Side-chain swaps in a nanobody against a bacterial GerMN domain

A proline, set beside a tryptophan in a loop just beyond a helix, was the landmark of the site studied here on a bacterial GerMN domain-containing protein. The binder was a 119-residue nanobody. All structures and binding effects described below were computed, and none was measured.

Target sequence: MGAPPETVSVWFHRDGAPAAVERSVPGAGVEAALRALVRGPTGAERAAGYTSWFSDATRSVVRTVEVDSSRVTVDFDAELMTLAPGAGSSSGSGQLLESLDSTVLQFPWVRTAEYRMAGSCAEFWGWLQRECTVVRR

Starting nanobody: EVQLVESGGGLVQPGGSLRLSCAASGRTFSTDYMGWFRQAPGQEREFVALIDWRSGSPDYSDSAKGRFTISRDNAKNTVYLQMNSLKPEDTGVYFCAAVRIRRPLYDYWGQGTQVTVSS

Backbone model:
């Protein structure tokens, strides 16, 4: 039996600023929040002005989410770079990171987040034209 | 400015108990959660216990569940951690934290108090 549904936030953008919507997910936790995030805004949410680099096309880009104590490591499928092509630009990468960071750090026990592309920190951050970085709260 | 001041650390034998306190001081103080993280030598700082500052609802790491109890006194801006059935693996520096979960994302940290559990 699965855990009862619980509410988590996923962070998109609206009117040029980060904006949260709620999701009902089984066994609410950071992995469930991330998998909900990468499905993107619903049609109703897009009609209400929510935007994201994530969409139904990216619904499966989270390969793994590992939790080790207070550290969260998220590994993305490399097709994310193809499916969200503008996210790697200097302006687009800020929105992507705001979405990821706000969604992961809504969990107060998380101390650090690491993002990888096909297992590589350098590949993820290099796509964003940045150095491999550990996100800290 | 906000300052977090921990107390209550010390040396204790396995199976013993300690009670940590952390008082927040400063003219303006706003937080979503308060609680405790710990750091053993050579390790990363890890979550132990947090309490939702408004609701009083606690949350514990797997290693703390059943042995530790977090509580708060809102009137004194103080959070407490009662640690029972201590084990050598509980040894480390315990940091008080005040944690926000909405933007802007920033935390306040104490300087830490040493807990040593030694047979």

Residues were numbered sequentially along each chain, not by an antibody scheme. In the starting model, the target's Pro108 was surrounded by binder Tyr33 from CDR1, Leu50 from CDR2, and Val99 and Ile101 from CDR3. Target Trp109 lay against binder Leu50 and the framework residues Phe37 and Phe47. CDR3 also reached the target helix, while binder Glu44 and Asp107 formed salt bridges with target Arg71 and Arg137, respectively.

1. The swap L105F replaced a CDR3 leucine that rested against the target's own Leu105, in the helix. It was predicted to be helpful and was carried forward. The phenylalanine kept that contact and also reached target Ser102, against which binder Arg103 now settled too. The broader ring probably covered the helix surface more fully.

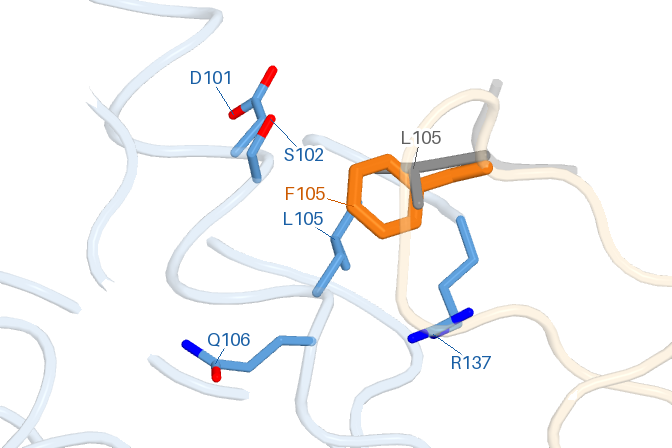
L105F, with the old side chain in gray, the new one in orange, and target Asp101, Ser102, Leu105, Gln106 and Arg137 in blue. These views use one predicted model apiece and draw its polar contacts as dashes; a bond that most other predictions lack is treated as absent in the text.

2. In CDR2, D59I replaced an aspartate that had no lasting contact with the target. The change was predicted to be helpful and joined L105F in the best design so far. Ile59 leaned on target Pro108, although binder Phe47 lost its backbone hydrogen bond to target Ser70 and binder Arg103 lost its packing against target Ser102. A nonpolar side chain presumably suited the edge of this hydrophobic patch better than a carboxylate.

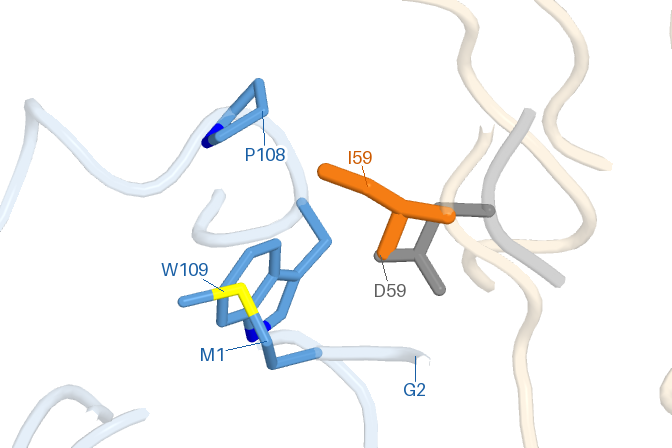
D59I beside target Met1, Gly2, Pro108 and Trp109.

3. This trial combined T31I+I101T+R103V+F105V. Binder Thr31, in CDR1, had no regular partner; in CDR3, Ile101 touched target Gln106 and Pro108, Arg103 hydrogen-bonded to target Ser102 and the Glu98 backbone, and Phe105 covered target Ser102 and Leu105. The set was predicted to be harmful and was dropped. Ile31 stayed free and Thr101 kept the same partners, but Val103 met target Trp11 instead, and Val105 retained only target Leu105. Reduced contact with the helix was a plausible cause, though this trial isolated no single swap.

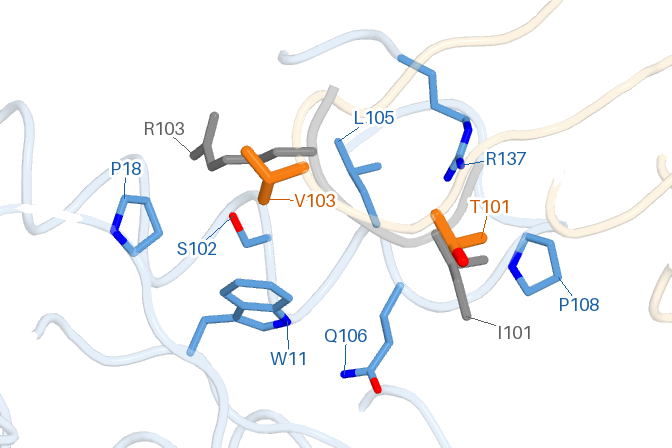
I101T and R103V among target Trp11, Ser102, Leu105, Gln106 and Pro108.

4. S57K placed a lysine at a CDR2 position where serine made no persistent target contact. The prediction was that it was harmless but brought no gain, so it was not kept. The lysine found no partner either, which probably explained why the added charge mattered so little.

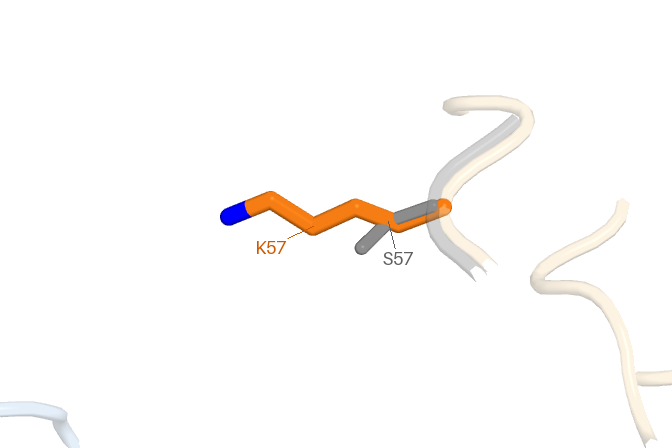
S57K, with no target residue near enough to be drawn.

5. With F105A, the CDR3 ring lying over target Ser102 and Leu105 was cut back to a methyl group. This was predicted to be harmful, and phenylalanine stayed. Alanine made no sustained contact, and its neighbours loosened: binder Arg100 lost its backbone hydrogen bond to target Arg137, Ile101 left target Gln106, and Arg103 no longer lay against target Glu98. The ring therefore seemed to help seat the surrounding loop.

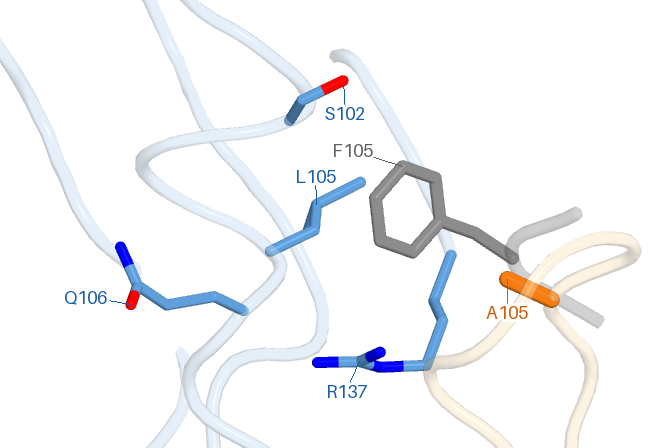
F105A facing target Ser102, Leu105, Gln106 and Arg137.

6. I101L exchanged the CDR3 isoleucine touching target Gln106 and Pro108 for its isomer. The swap was predicted to be very harmful and was discarded. Leucine touched the same residues, so the contacts did not explain the loss. Branching at the beta carbon may have mattered for fit or loop shape, consistent with the milder setback in trial 3, which included a beta-branched threonine here.

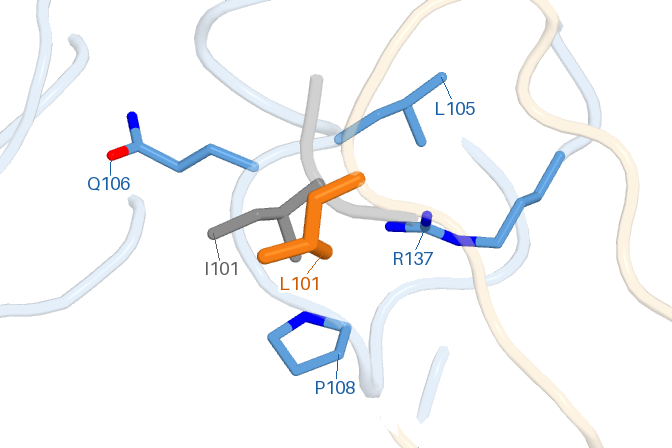
I101L with target Leu105, Gln106, Pro108 and Arg137.

7. F105K put a flexible, charged chain in place of the CDR3 ring on target Ser102 and Leu105. Predicted to be strongly harmful, it was not retained. Lysine only grazed target Arg137. Binder Arg100 and Arg103 lost their hydrogen bonds to target Arg137 and Ser102, respectively, although binder Phe47 regained its bond to target Ser70. A positive charge was probably ill suited to a spot between a leucine and an arginine.

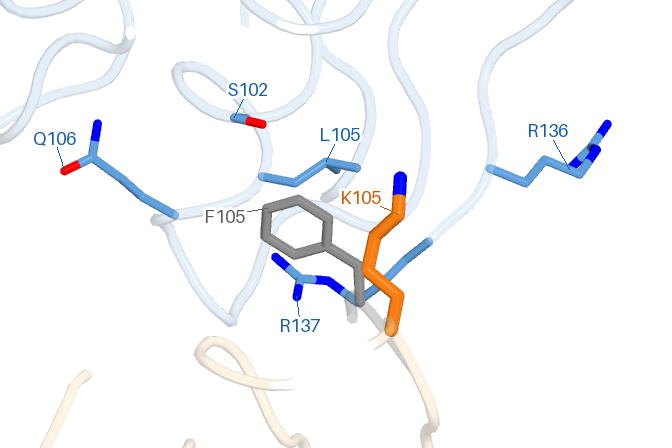
F105K near target Ser102, Leu105, Arg136 and Arg137.

8. V99I added a carbon to the CDR3 valine that bordered target Pro108. It was predicted to be harmless, leaving the best design so far unchanged. Isoleucine reached target Arg137 as well as the proline, but binder Asp107 lost a salt bridge to target Arg111, and binder Arg103 its packing against target Glu98. Gains and losses may have cancelled.

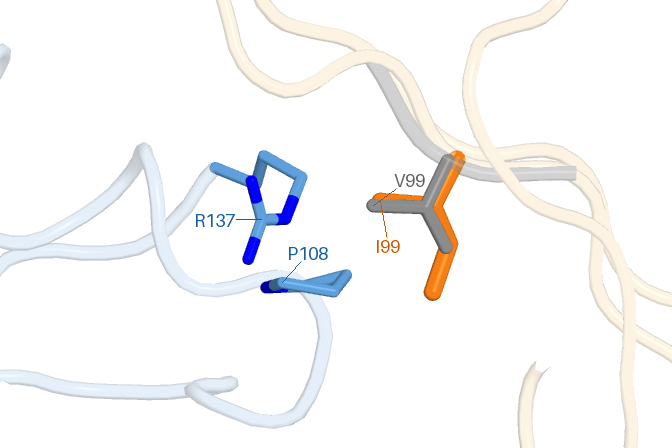
V99I with target Pro108 and Arg137.

9. D107Q removed the charge of a CDR3 aspartate that formed salt bridges with target Arg111 and Arg137. The predicted effect was neutral, and aspartate remained. Glutamine still lay against Arg137, without the ion pairs. Those pairs apparently contributed little overall, as is common where water competes for charged groups.

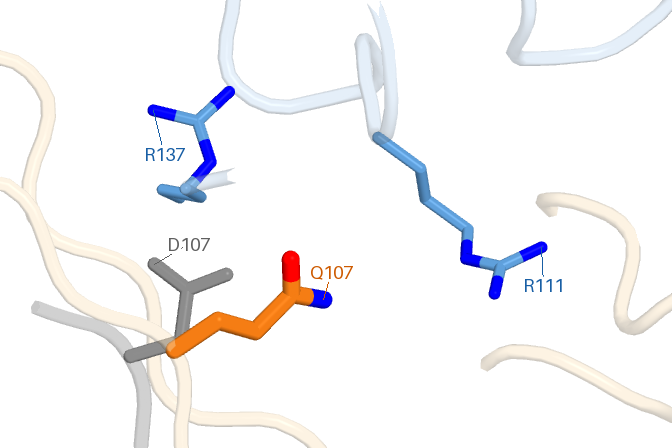
D107Q beside target Arg111 and Arg137.

10. In L50W, tryptophan replaced the CDR2 leucine that touched both target Pro108 and Trp109. This was predicted to be severely harmful, and leucine was kept. The indole met Pro108 and hydrogen-bonded to the target Gln106 backbone, but lost target Trp109. The whole nanobody shifted, moving its Tyr33 off the proline and separating its Glu44 from target Arg71. The ring was probably too large for the available space.

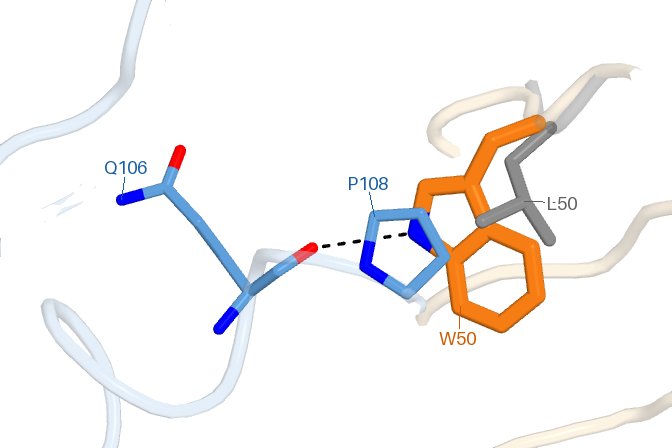
L50W with target Gln106 and Pro108, the old binder being superimposed on the new pose.

11. R103K altered the CDR3 arginine that lay along target Glu98 and hydrogen-bonded to its backbone and to target Ser102. Lysine was predicted to be harmless, though no better, and was not adopted. It formed a salt bridge with Glu98 in place of those contacts, suggesting that either long, basic side chain could serve this polar stretch of helix.

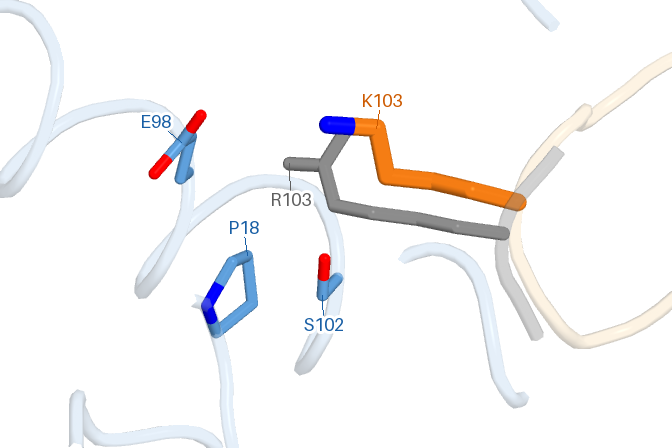
R103K with target Pro18, Glu98 and Ser102.

12. L50N substituted a polar amide for the CDR2 leucine nestled against target Pro108 and Trp109. It was predicted to be highly harmful and was set aside. The nanobody could no longer be placed reliably, so no new contacts could be assigned. Together with trial 10, this suggested that the position needed both moderate size and nonpolar character.

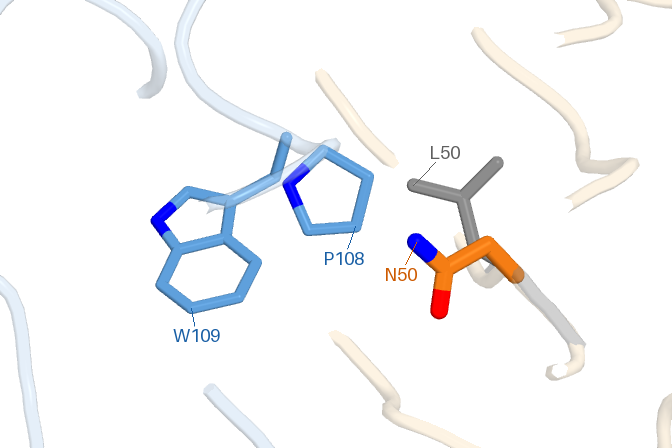
L50N overlaid on the earlier design's pose, with target Pro108 and Trp109.

13. In CDR1, Y33M replaced the tyrosine flanking target Pro108. The swap was predicted to be harmful, so tyrosine stayed. Methionine still touched the proline, and binder Arg103 even gained packing against target Ser102, leaving the contacts uninformative. Aromatic rings often stack favorably on proline, and a flexible thioether may have been a poor substitute.

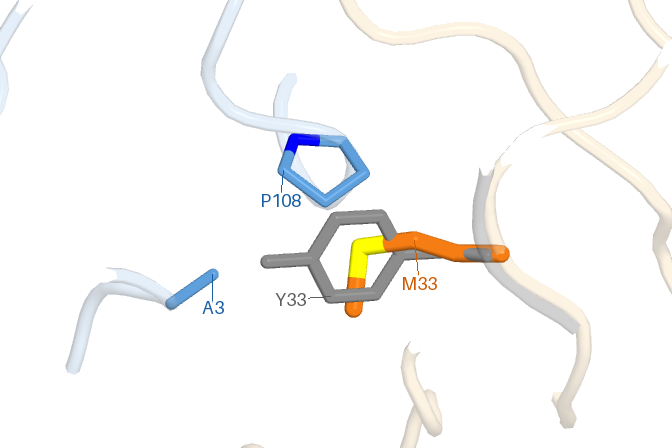
Y33M near target Ala3 and Pro108.

14. I59V shortened the CDR2 isoleucine that leaned on target Pro108. Valine was predicted to be harmless, without displacing isoleucine from the best design so far. It lost the proline contact and merely brushed target Trp109. The gain in trial 2 may thus have owed more to replacing aspartate with a nonpolar residue than to reaching Pro108.

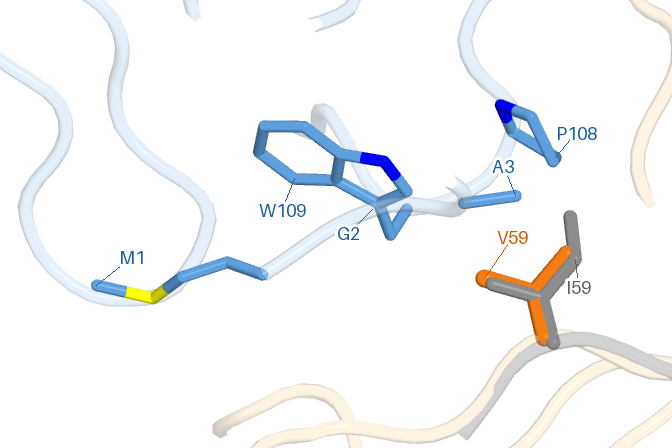
I59V with target Met1, Gly2, Ala3, Pro108 and Trp109.

15. R103V, now made alone, removed the CDR3 arginine bonded to target Glu98 and Ser102. It was predicted to be harmful and went no further. Valine touched target Trp11 instead of the helix, and binder Asp107 lost its salt bridge with target Arg111. Unlike lysine, valine presumably lacked the reach and polarity to engage Glu98.

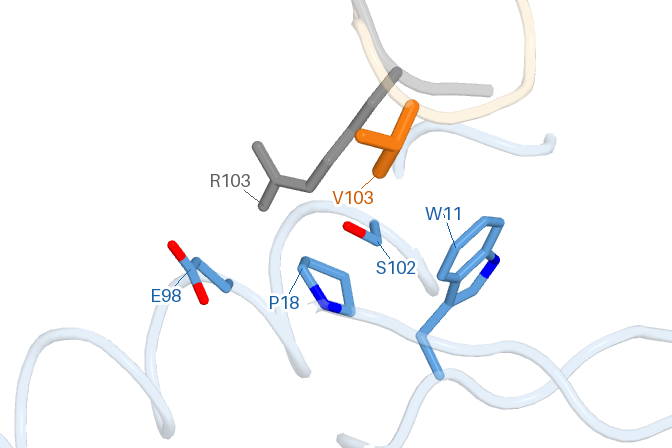
R103V among target Trp11, Pro18, Glu98 and Ser102.

16. I59D+R103K+F105G+D107M changed the CDR2 contact with target Pro108, the CDR3 contacts with target Glu98, Ser102 and Leu105, and the salt bridges to target Arg111 and Arg137. The combination was predicted to be very harmful and was rejected. No dependable arrangement of the complex emerged. Earlier trials made the restored Asp59 and the missing Phe105 ring likelier causes than Lys103, but the effects could not be separated.

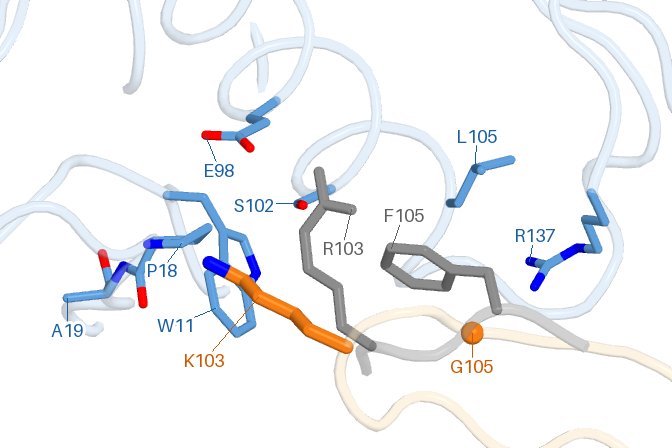
F105G and R103K overlaid on the earlier design's pose, with target Trp11, Glu98, Ser102, Leu105 and Arg137.

17. R54K+S57K+Y106G+D107S altered Arg54 and Ser57 in CDR2 and Tyr106 in CDR3, none in regular contact with the target, along with Asp107, the CDR3 partner of target Arg111 and Arg137. Together the swaps were predicted to be helpful, and all were kept. Both lysines remained free, Gly106 and Ser107 lightly touched Arg137, and framework Arg45 came to rest against target Arg111. These contacts did not clearly explain the gain. Smaller residues may have let CDR3 settle more comfortably, but no individual swap could be credited.

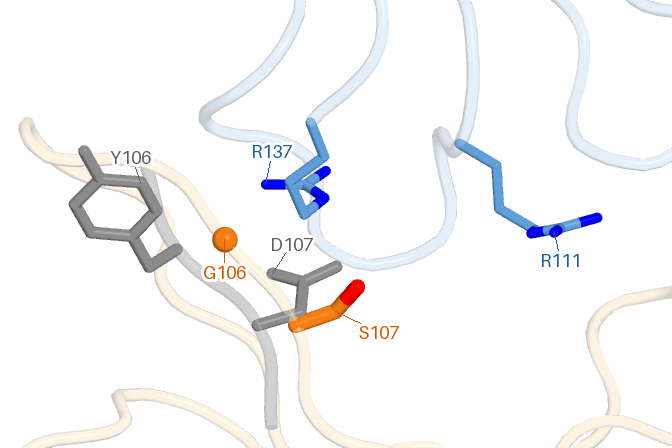
D107S and Y106G beside target Arg111 and Arg137.

The design from trial 17 was the best overall. It carried R54K+S57K+D59I+F105 in place of the original leucine, together with Y106G+D107S, and was predicted to be far better than the starting nanobody, with a confidently modelled interface.

Final nanobody: EVQLVESGGGLVQPGGSLRLSCAASGRTFSTDYMGWFRQAPGQEREFVALIDWKSGKPIYSDSAKGRFTISRDNAKNTVYLQMNSLKPEDTGVYFCAAVRIRRPFGSYWGQGTQVTVSS

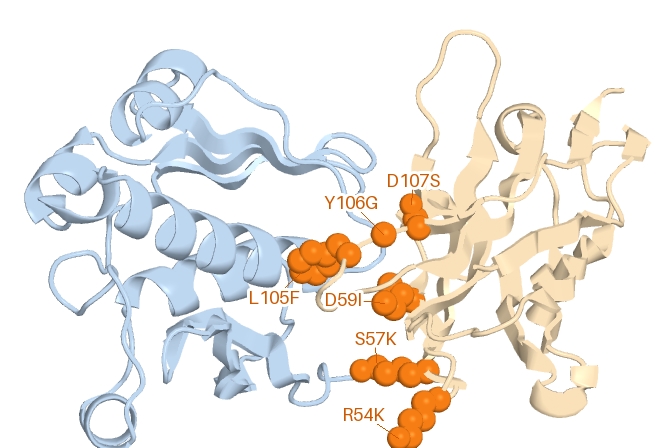
The whole final complex, with the target in pale blue, the binder in pale orange, and side chains that differ from the start as orange spheres.

The predictions favored a binder that enclosed target Pro108 and Trp109 in closely fitted, largely nonpolar side chains. On the binder, that meant tyrosine at 33, leucine at 50, isoleucine at 101, and valine or isoleucine at 59 and 99, with the untested framework residues Phe37 and Phe47 against the tryptophan. Along the target helix, they favored phenylalanine at binder position 105, which in the final model touched target Asp101, Ser102, Leu105 and the nearby Arg137, and arginine or lysine at 103 to reach target Glu98. An acidic residue at binder position 107 appeared dispensable. The changes they disfavored were added bulk or polarity at 50, aspartate at 59, a small or positively charged residue at 105, a short nonpolar one at 103, and even the seemingly mild substitutions of methionine at 33 and leucine at 101.